User: My target is a Vibrio replicative DNA helicase sequence: MATETMMKRKRSRLPPHSLEAEVNLLSGLLYNQTAWPELSSQLHRTLFYGQLHREVFDALAALFTFHREVSFQMLSDELRKRDADAQYYQLQELERYQINAASVTRYAEIVIERYQQREAWFAEHEGY

The starting antibody Fv is: VH: QVQLVQSGAEVKKPGASVKVSCKASGYTFTEYDINWMRQAPGQGLEWMGWIDPEDGETTYADKFQGRVTFTLDTSISTAYMELSRLRSDDTAVYYCARFGGTEEGDAFAYWGQGTLVTVSS VL: DVVMTQSPLSLPVTLGQPASISCRSSQSLLDDNYDTQLHWYLQKPGQSPQLLIYLKSMRFSGVPDRFSGSGSGTDFTLKISRVEAEDVGVYYCMQNVDDPATFGQGTKLEIK

The predicted pose of the binder on its target:
């Protein structure tokens, strides 16, 4: 299969994905943490198209296994352990997003739907 | 580190052609489109089109269709923009640019230093 | 073509004060993937444009946190919480939802 860094072309030629929905979902999980037990059974790292978003999800999932509350600092520390090459400017944006608790489920639905469309896209574009 | 380095300034007469080069380094050249923009003196930015280095597919903005040609030399990771039948209002700085990584959407994250093309009688 | 309209076109600001730049598009910039293809660039004097904000609100690598983007529908805003001398230049919004990619007219930020 094509690598995660797939050739970067105009979006009409890339597999389906929503970067905004991925960021908003991750921010929503961090800042509305009661959503985690409600959504976690539906979420897995491959739902995320962004490689950094996959790392953030893995870090959140690991931290929620052992902590009732996860702070931004805890997430930042966990990511530092996992990915020394990462640009964490997207992580800094999590603190600045307007978090809408009612929206977390909506963003999860978008991310899942984009993933399902992406799987169908790969099935139609063999060799990618 | 991604870099786009362009050829030097050009002075041309009306009716001539100009060919601007854009040499890429720091990434796999065939993985990203090269986009071209221009900026007339004291004016804003104008998109001219793109070329896909993997297969040579191009798109040209309607304004430039028939006068601009994008080409490649993948052996030296270089893209070219040729603009023909030059007019004085083609005087501008010409830029090549590349998209950022997958997380940056369709934003132009990396730009060449620009090439001034002056068209004068 | 999508028309991008910026205001103000000239923005003199006292050092250390906030600045705000508006950008309006002639149509929605939401693409089929639910991403808002609205991006902000700064062109410092004598330099190439540099990316500041992508996808409406996300800061590009190395961009100071005093820069922020927001908006909805067709109305977008770039804010600088405290203007510094290095922020002088022309700011452009750009859409890339449809070809051709189009830019606003630019907003020239100057220190009073």

How does it sit on the target?

Reply: The structures, and whether a replacement strengthens, weakens or preserves binding, are computed rather than measured. H: and L: mark the antibody's heavy and light chains, target residues have no prefix, and numbering is sequential along each chain.

The heavy chain meets the basic stretch from K8 to R13 with several acidic residues. CDR-L1 lies against H17 to E20 and reaches I110 and R114, while CDR-L2 contacts L19, E20, V23, E93 and Y97.

User: Does F to A at position L:60 make a tighter or a looser binder?

Reply: Much tighter, by prediction, and it becomes the current lead. This CDR-L2 residue only grazes Y89 with either side chain, so its contacts don't explain the gain.

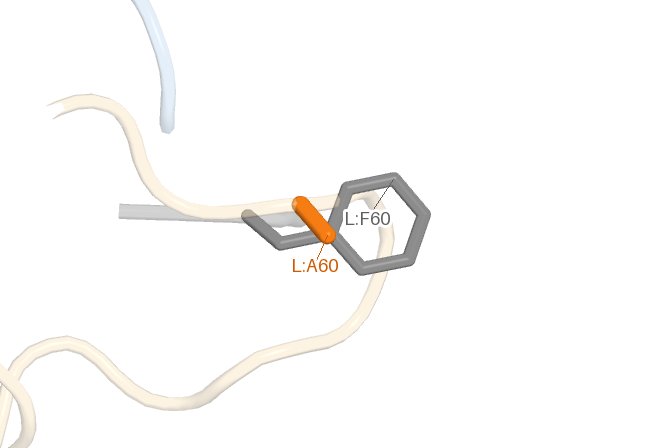
F to A at L:60, old side chain gray and new orange, with no target residue near enough to appear in blue. Dashes in these pictures mark polar contacts in a single prediction; the description keeps to bonds found in a majority of the models.

User: Is V to Q at position L:97 bad news for binding?

Reply: Yes, predicted binding is far worse. The CDR-L3 valine brushes R11, whereas glutamine finds no lasting contact. The pose shifts, and L:N33 gains contact with P16 but loses hydrogen bonds to S18 and R114, suggesting an indirect cost.

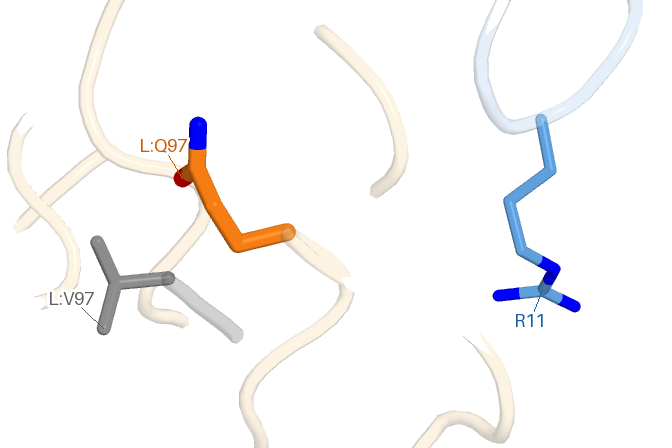
V to Q at L:97, with R11.

User: If we make D to Y at position L:35 and R to E at position L:59, do we lose affinity?

Reply: Yes, predicted affinity falls sharply. In the current lead, L:D35 hydrogen-bonds to S18 and the backbone of L19 and E20, and L:R59 forms a salt bridge with E93. The variant cannot be placed reliably. Losing those hydrogen bonds or repelling E93 could each be responsible.

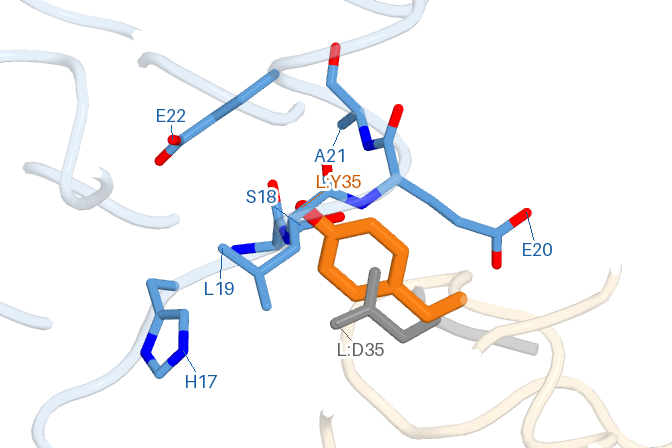
D to Y at L:35, overlaid on the earlier pose beside H17 to E22.

User: Would T to K at position H:30 with D to Q at position H:33 be an upgrade?

Reply: No, it is predicted to be a wash, so neither is kept. In CDR-H1, H:D33's salt bridge with R13 gives way to a glutamine hydrogen bond to the K10 backbone. Previously unengaged, H:30 now bonds to R13 through its backbone, and H:E54 rests against R13 too, which may compensate.

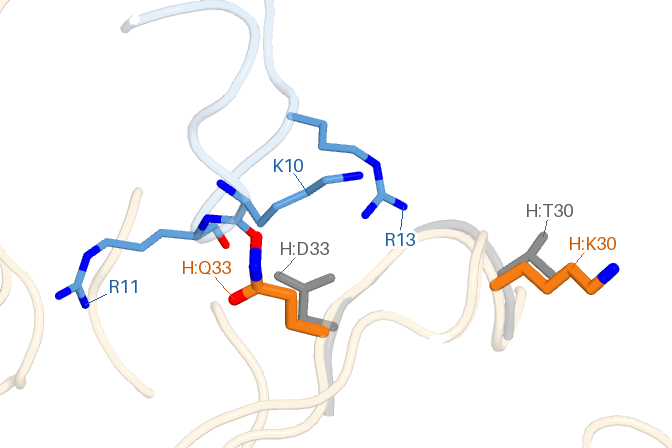
T to K at H:30 and D to Q at H:33, with K10, R11 and R13.

User: Does N to F at position L:96 outperform the current lead?

Reply: No, it is predicted to underperform. In the current lead, this CDR-L3 asparagine lies against R11 and hydrogen-bonds to it. Phenylalanine holds no stable contact, and its nonpolar ring probably suits this polar spot poorly.

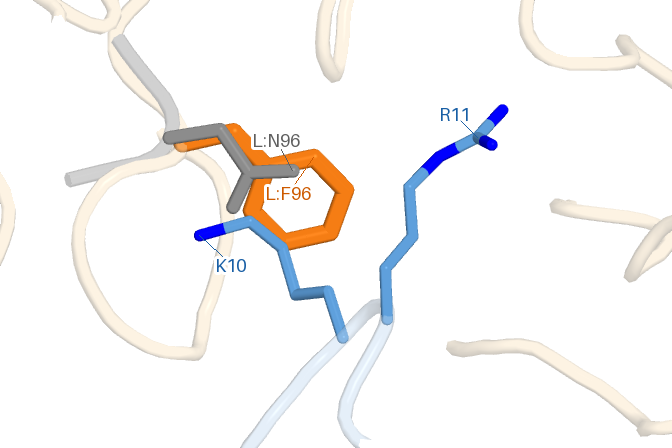
N to F at L:96, with K10 and R11.

User: Is binding tighter or looser with M to Y at position L:58?

Reply: Far looser, as modelled. The CDR-L2 methionine nestles against E20 and V23, while tyrosine yields no dependable pose. A rigid ring may not fit where a flexible chain follows the helix surface.

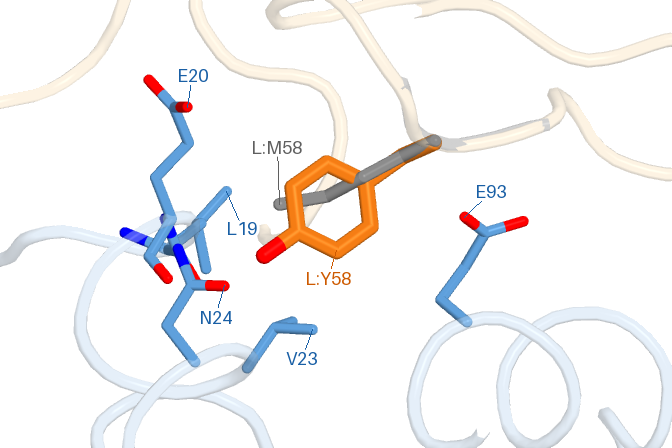
M to Y at L:58, overlaid on the earlier pose near L19, E20 and V23.

User: Is D to R at position L:35 bad news?

Reply: Yes, expected binding drops steeply, and no trustworthy pose emerges. Aspartate sits near the like-charged E20, yet reversing its charge doesn't help. Its hydrogen bonds to S18 and the backbone of L19 and E20 probably matter more: a short carboxylate can cap the start of a helix, which neither arginine nor tyrosine does well.

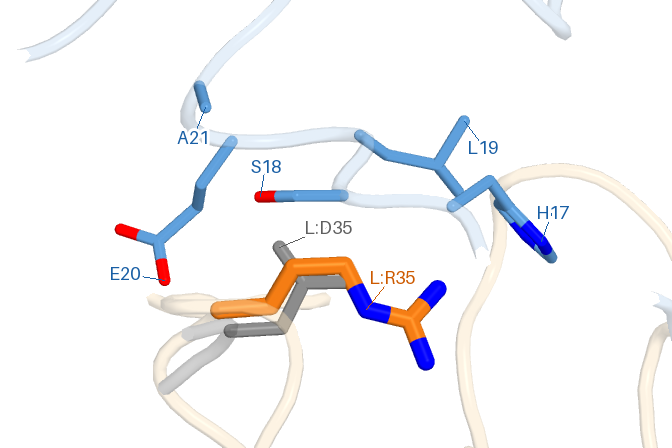
D to R at L:35, overlaid on the earlier pose beside H17 to A21.

User: If we make K to L at position L:56, do we lose affinity?

Reply: Yes, computed affinity falls a long way. The CDR-L2 lysine forms a salt bridge with E20, which leucine merely skims. The bridge from H:D33 to R13 and L:M58's contact with E20 also disappear. The positive charge seems to anchor this loop.

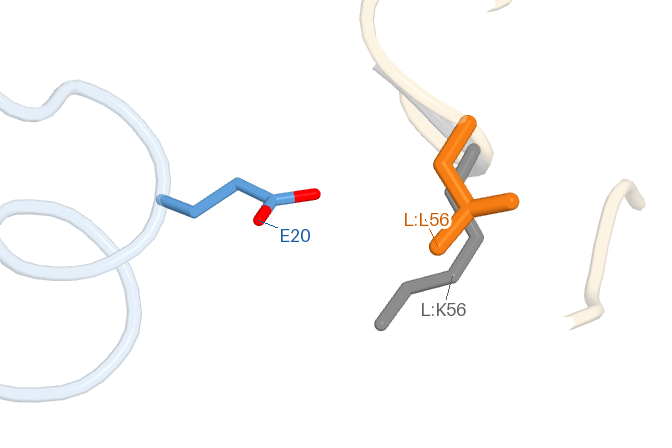
K to L at L:56, with E20.

User: Suppose someone swaps A to S at position L:101. Is that an upgrade?

Reply: No, the prediction is about even, and the current lead stays. Neither residue at this CDR-L3 position engages the target steadily. Elsewhere, H:E54 gains a salt bridge with R13 and L:S61 loses contact with Y89.

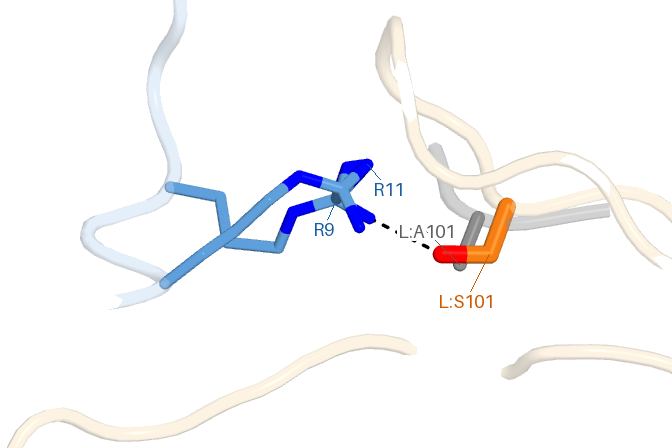
A to S at L:101, with R9 and R11.

User: Does D to E at position L:32 with K to E at position L:56 outperform the current lead?

Reply: No, it is predicted to underperform badly, with no reliable placement. L:D32 has only glancing contact with R114, whereas L:K56 pairs with E20. Putting an acid opposite E20 is the likelier cause, consistent with the leucine result, though the two replacements aren't separated.

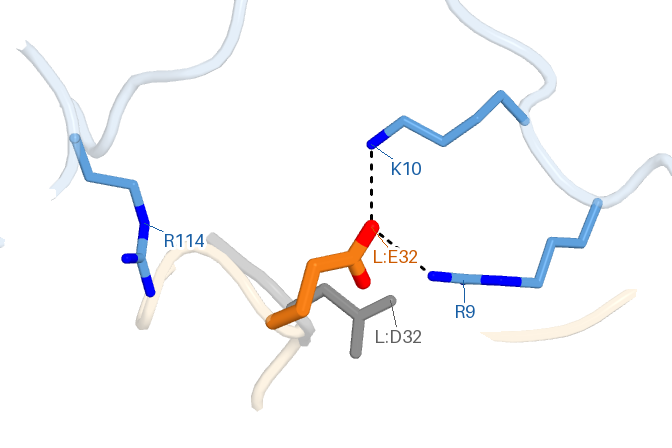
D to E at L:32, with R9, K10 and R114.

User: Is the variant with Y to P at position L:54 and S to K at position L:57 tighter or looser?

Reply: Much looser, by prediction, and its pose is uncertain. The framework residue L:Y54 only brushes Q90, as L:S57 does E93 and R96, so lost contacts explain little. Proline might distort the approach to CDR-L2, or lysine might repel R96.

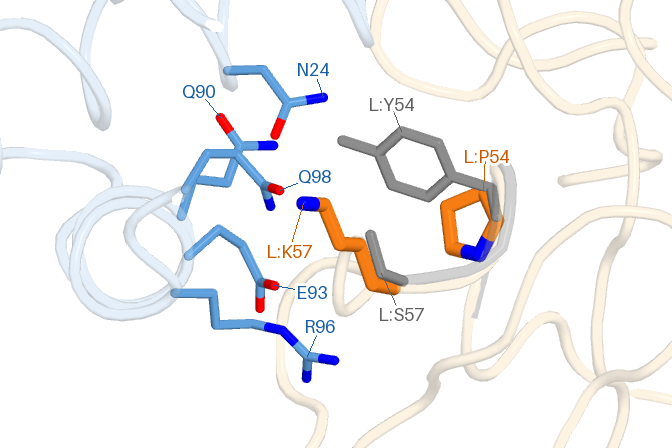
Y to P at L:54 and S to K at L:57, overlaid on the earlier pose near Q90, E93 and R96.

User: Is Y to F at position L:34 bad news for binding?

Reply: Yes, the predicted loss is large. This CDR-L1 tyrosine leans on I110 and R114, and the variant has no convincing pose. Only the hydroxyl is removed, so it appears to matter, although the contacts don't show why.

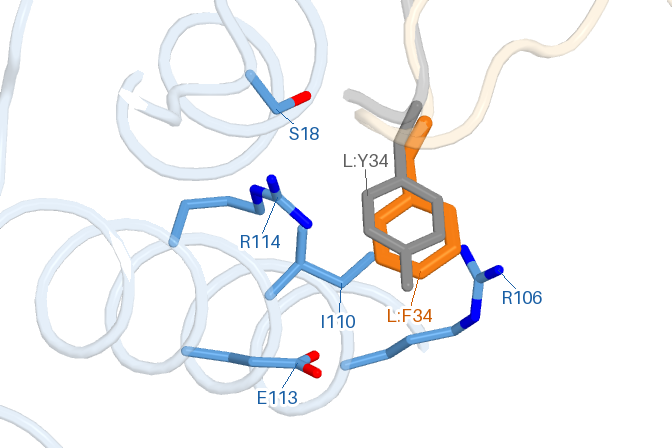
Y to F at L:34, with I110, E113 and R114.

User: If we make P to S at position H:53 and D to E at position L:98, do we lose affinity?

Reply: No, modelled affinity is about the same, and neither is carried forward. H:53, in CDR-H2, has no persistent contact either way. L:98, in CDR-L3, loses its backbone hydrogen bond to R11, which appears dispensable here.

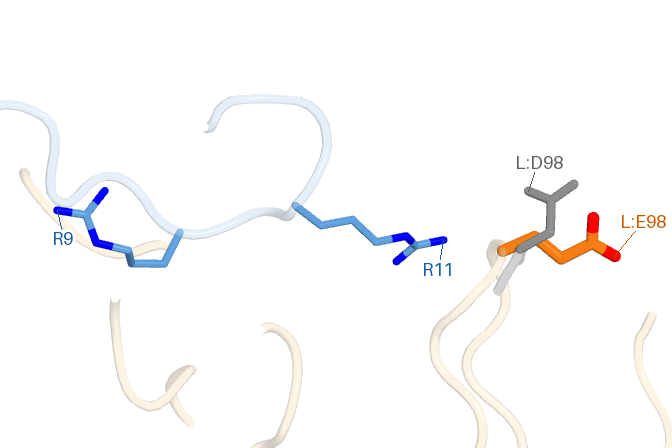
D to E at L:98, with R9 and R11.

User: Would S to M at position L:57 with A to F at position L:60 be an upgrade?

Reply: Yes, a predicted upgrade, and this becomes the current lead. Where serine hardly reaches E93 and R96, methionine settles against E20, V23 and Y97, plausibly covering nonpolar surface. The restored L:F60 has no stable contact. The pose also shifts: H:T102 and H:E103 gain contacts with Y49, while the light chain gives up some packing, including on R114 and Y89.

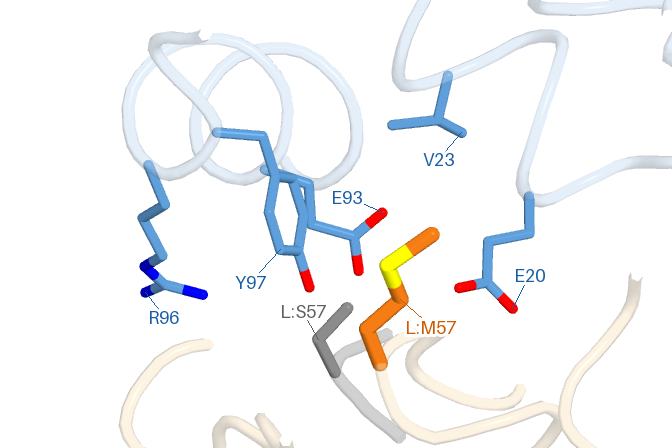
S to M at L:57, with E20, V23, E93, R96 and Y97.

User: Does M to N at position L:57 outperform the current lead?

Reply: No, it is predicted to fall far short, with no credible pose. Asparagine is shorter and polar, and probably cannot reproduce methionine's fit against E20, V23 and Y97.

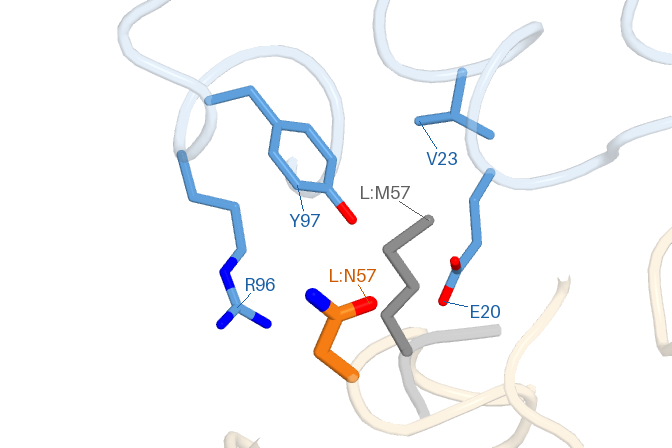
M to N at L:57, with E20, V23, R96 and Y97.

User: Which design is best overall?

Reply: The predictions favor this one: VH: QVQLVQSGAEVKKPGASVKVSCKASGYTFTEYDINWMRQAPGQGLEWMGWIDPEDGETTYADKFQGRVTFTLDTSISTAYMELSRLRSDDTAVYYCARFGGTEEGDAFAYWGQGTLVTVSS VL: DVVMTQSPLSLPVTLGQPASISCRSSQSLLDDNYDTQLHWYLQKPGQSPQLLIYLKMMRFSGVPDRFSGSGSGTDFTLKISRVEAEDVGVYYCMQNVDDPATFGQGTKLEIK

With L:F60 restored, it differs from the start only by S to M at position L:57, so that replacement accounts for its much better predicted binding than the start. The modelled interface is moderately confident.

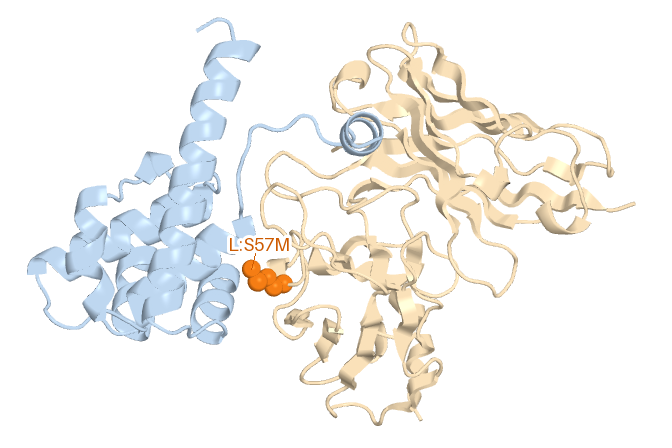
The whole final complex, target pale blue and binder pale orange, with the changed side chain, L:M57, as orange spheres.

User: What does this target want from a binder?

Reply: The predictions favor a light-chain grip on the helix around L19, E20 and V23. That means aspartate at L:35 to accept backbone hydrogen bonds, lysine at L:56 to pair with E20, and flexible, nonpolar methionines at L:57 and L:58. Around that core, they favor tyrosine at L:34 against I110 and R114, and keeping L:N96 and L:V97.

They disfavor a bulky or positive residue at L:35, losing the positive charge at L:56, a short polar residue at L:57, aromatic rings at L:58 or L:96, and removing the L:34 hydroxyl. The replacements tried at H:30, H:33, H:53, L:98 and L:101 appear tolerated but bring no predicted gain.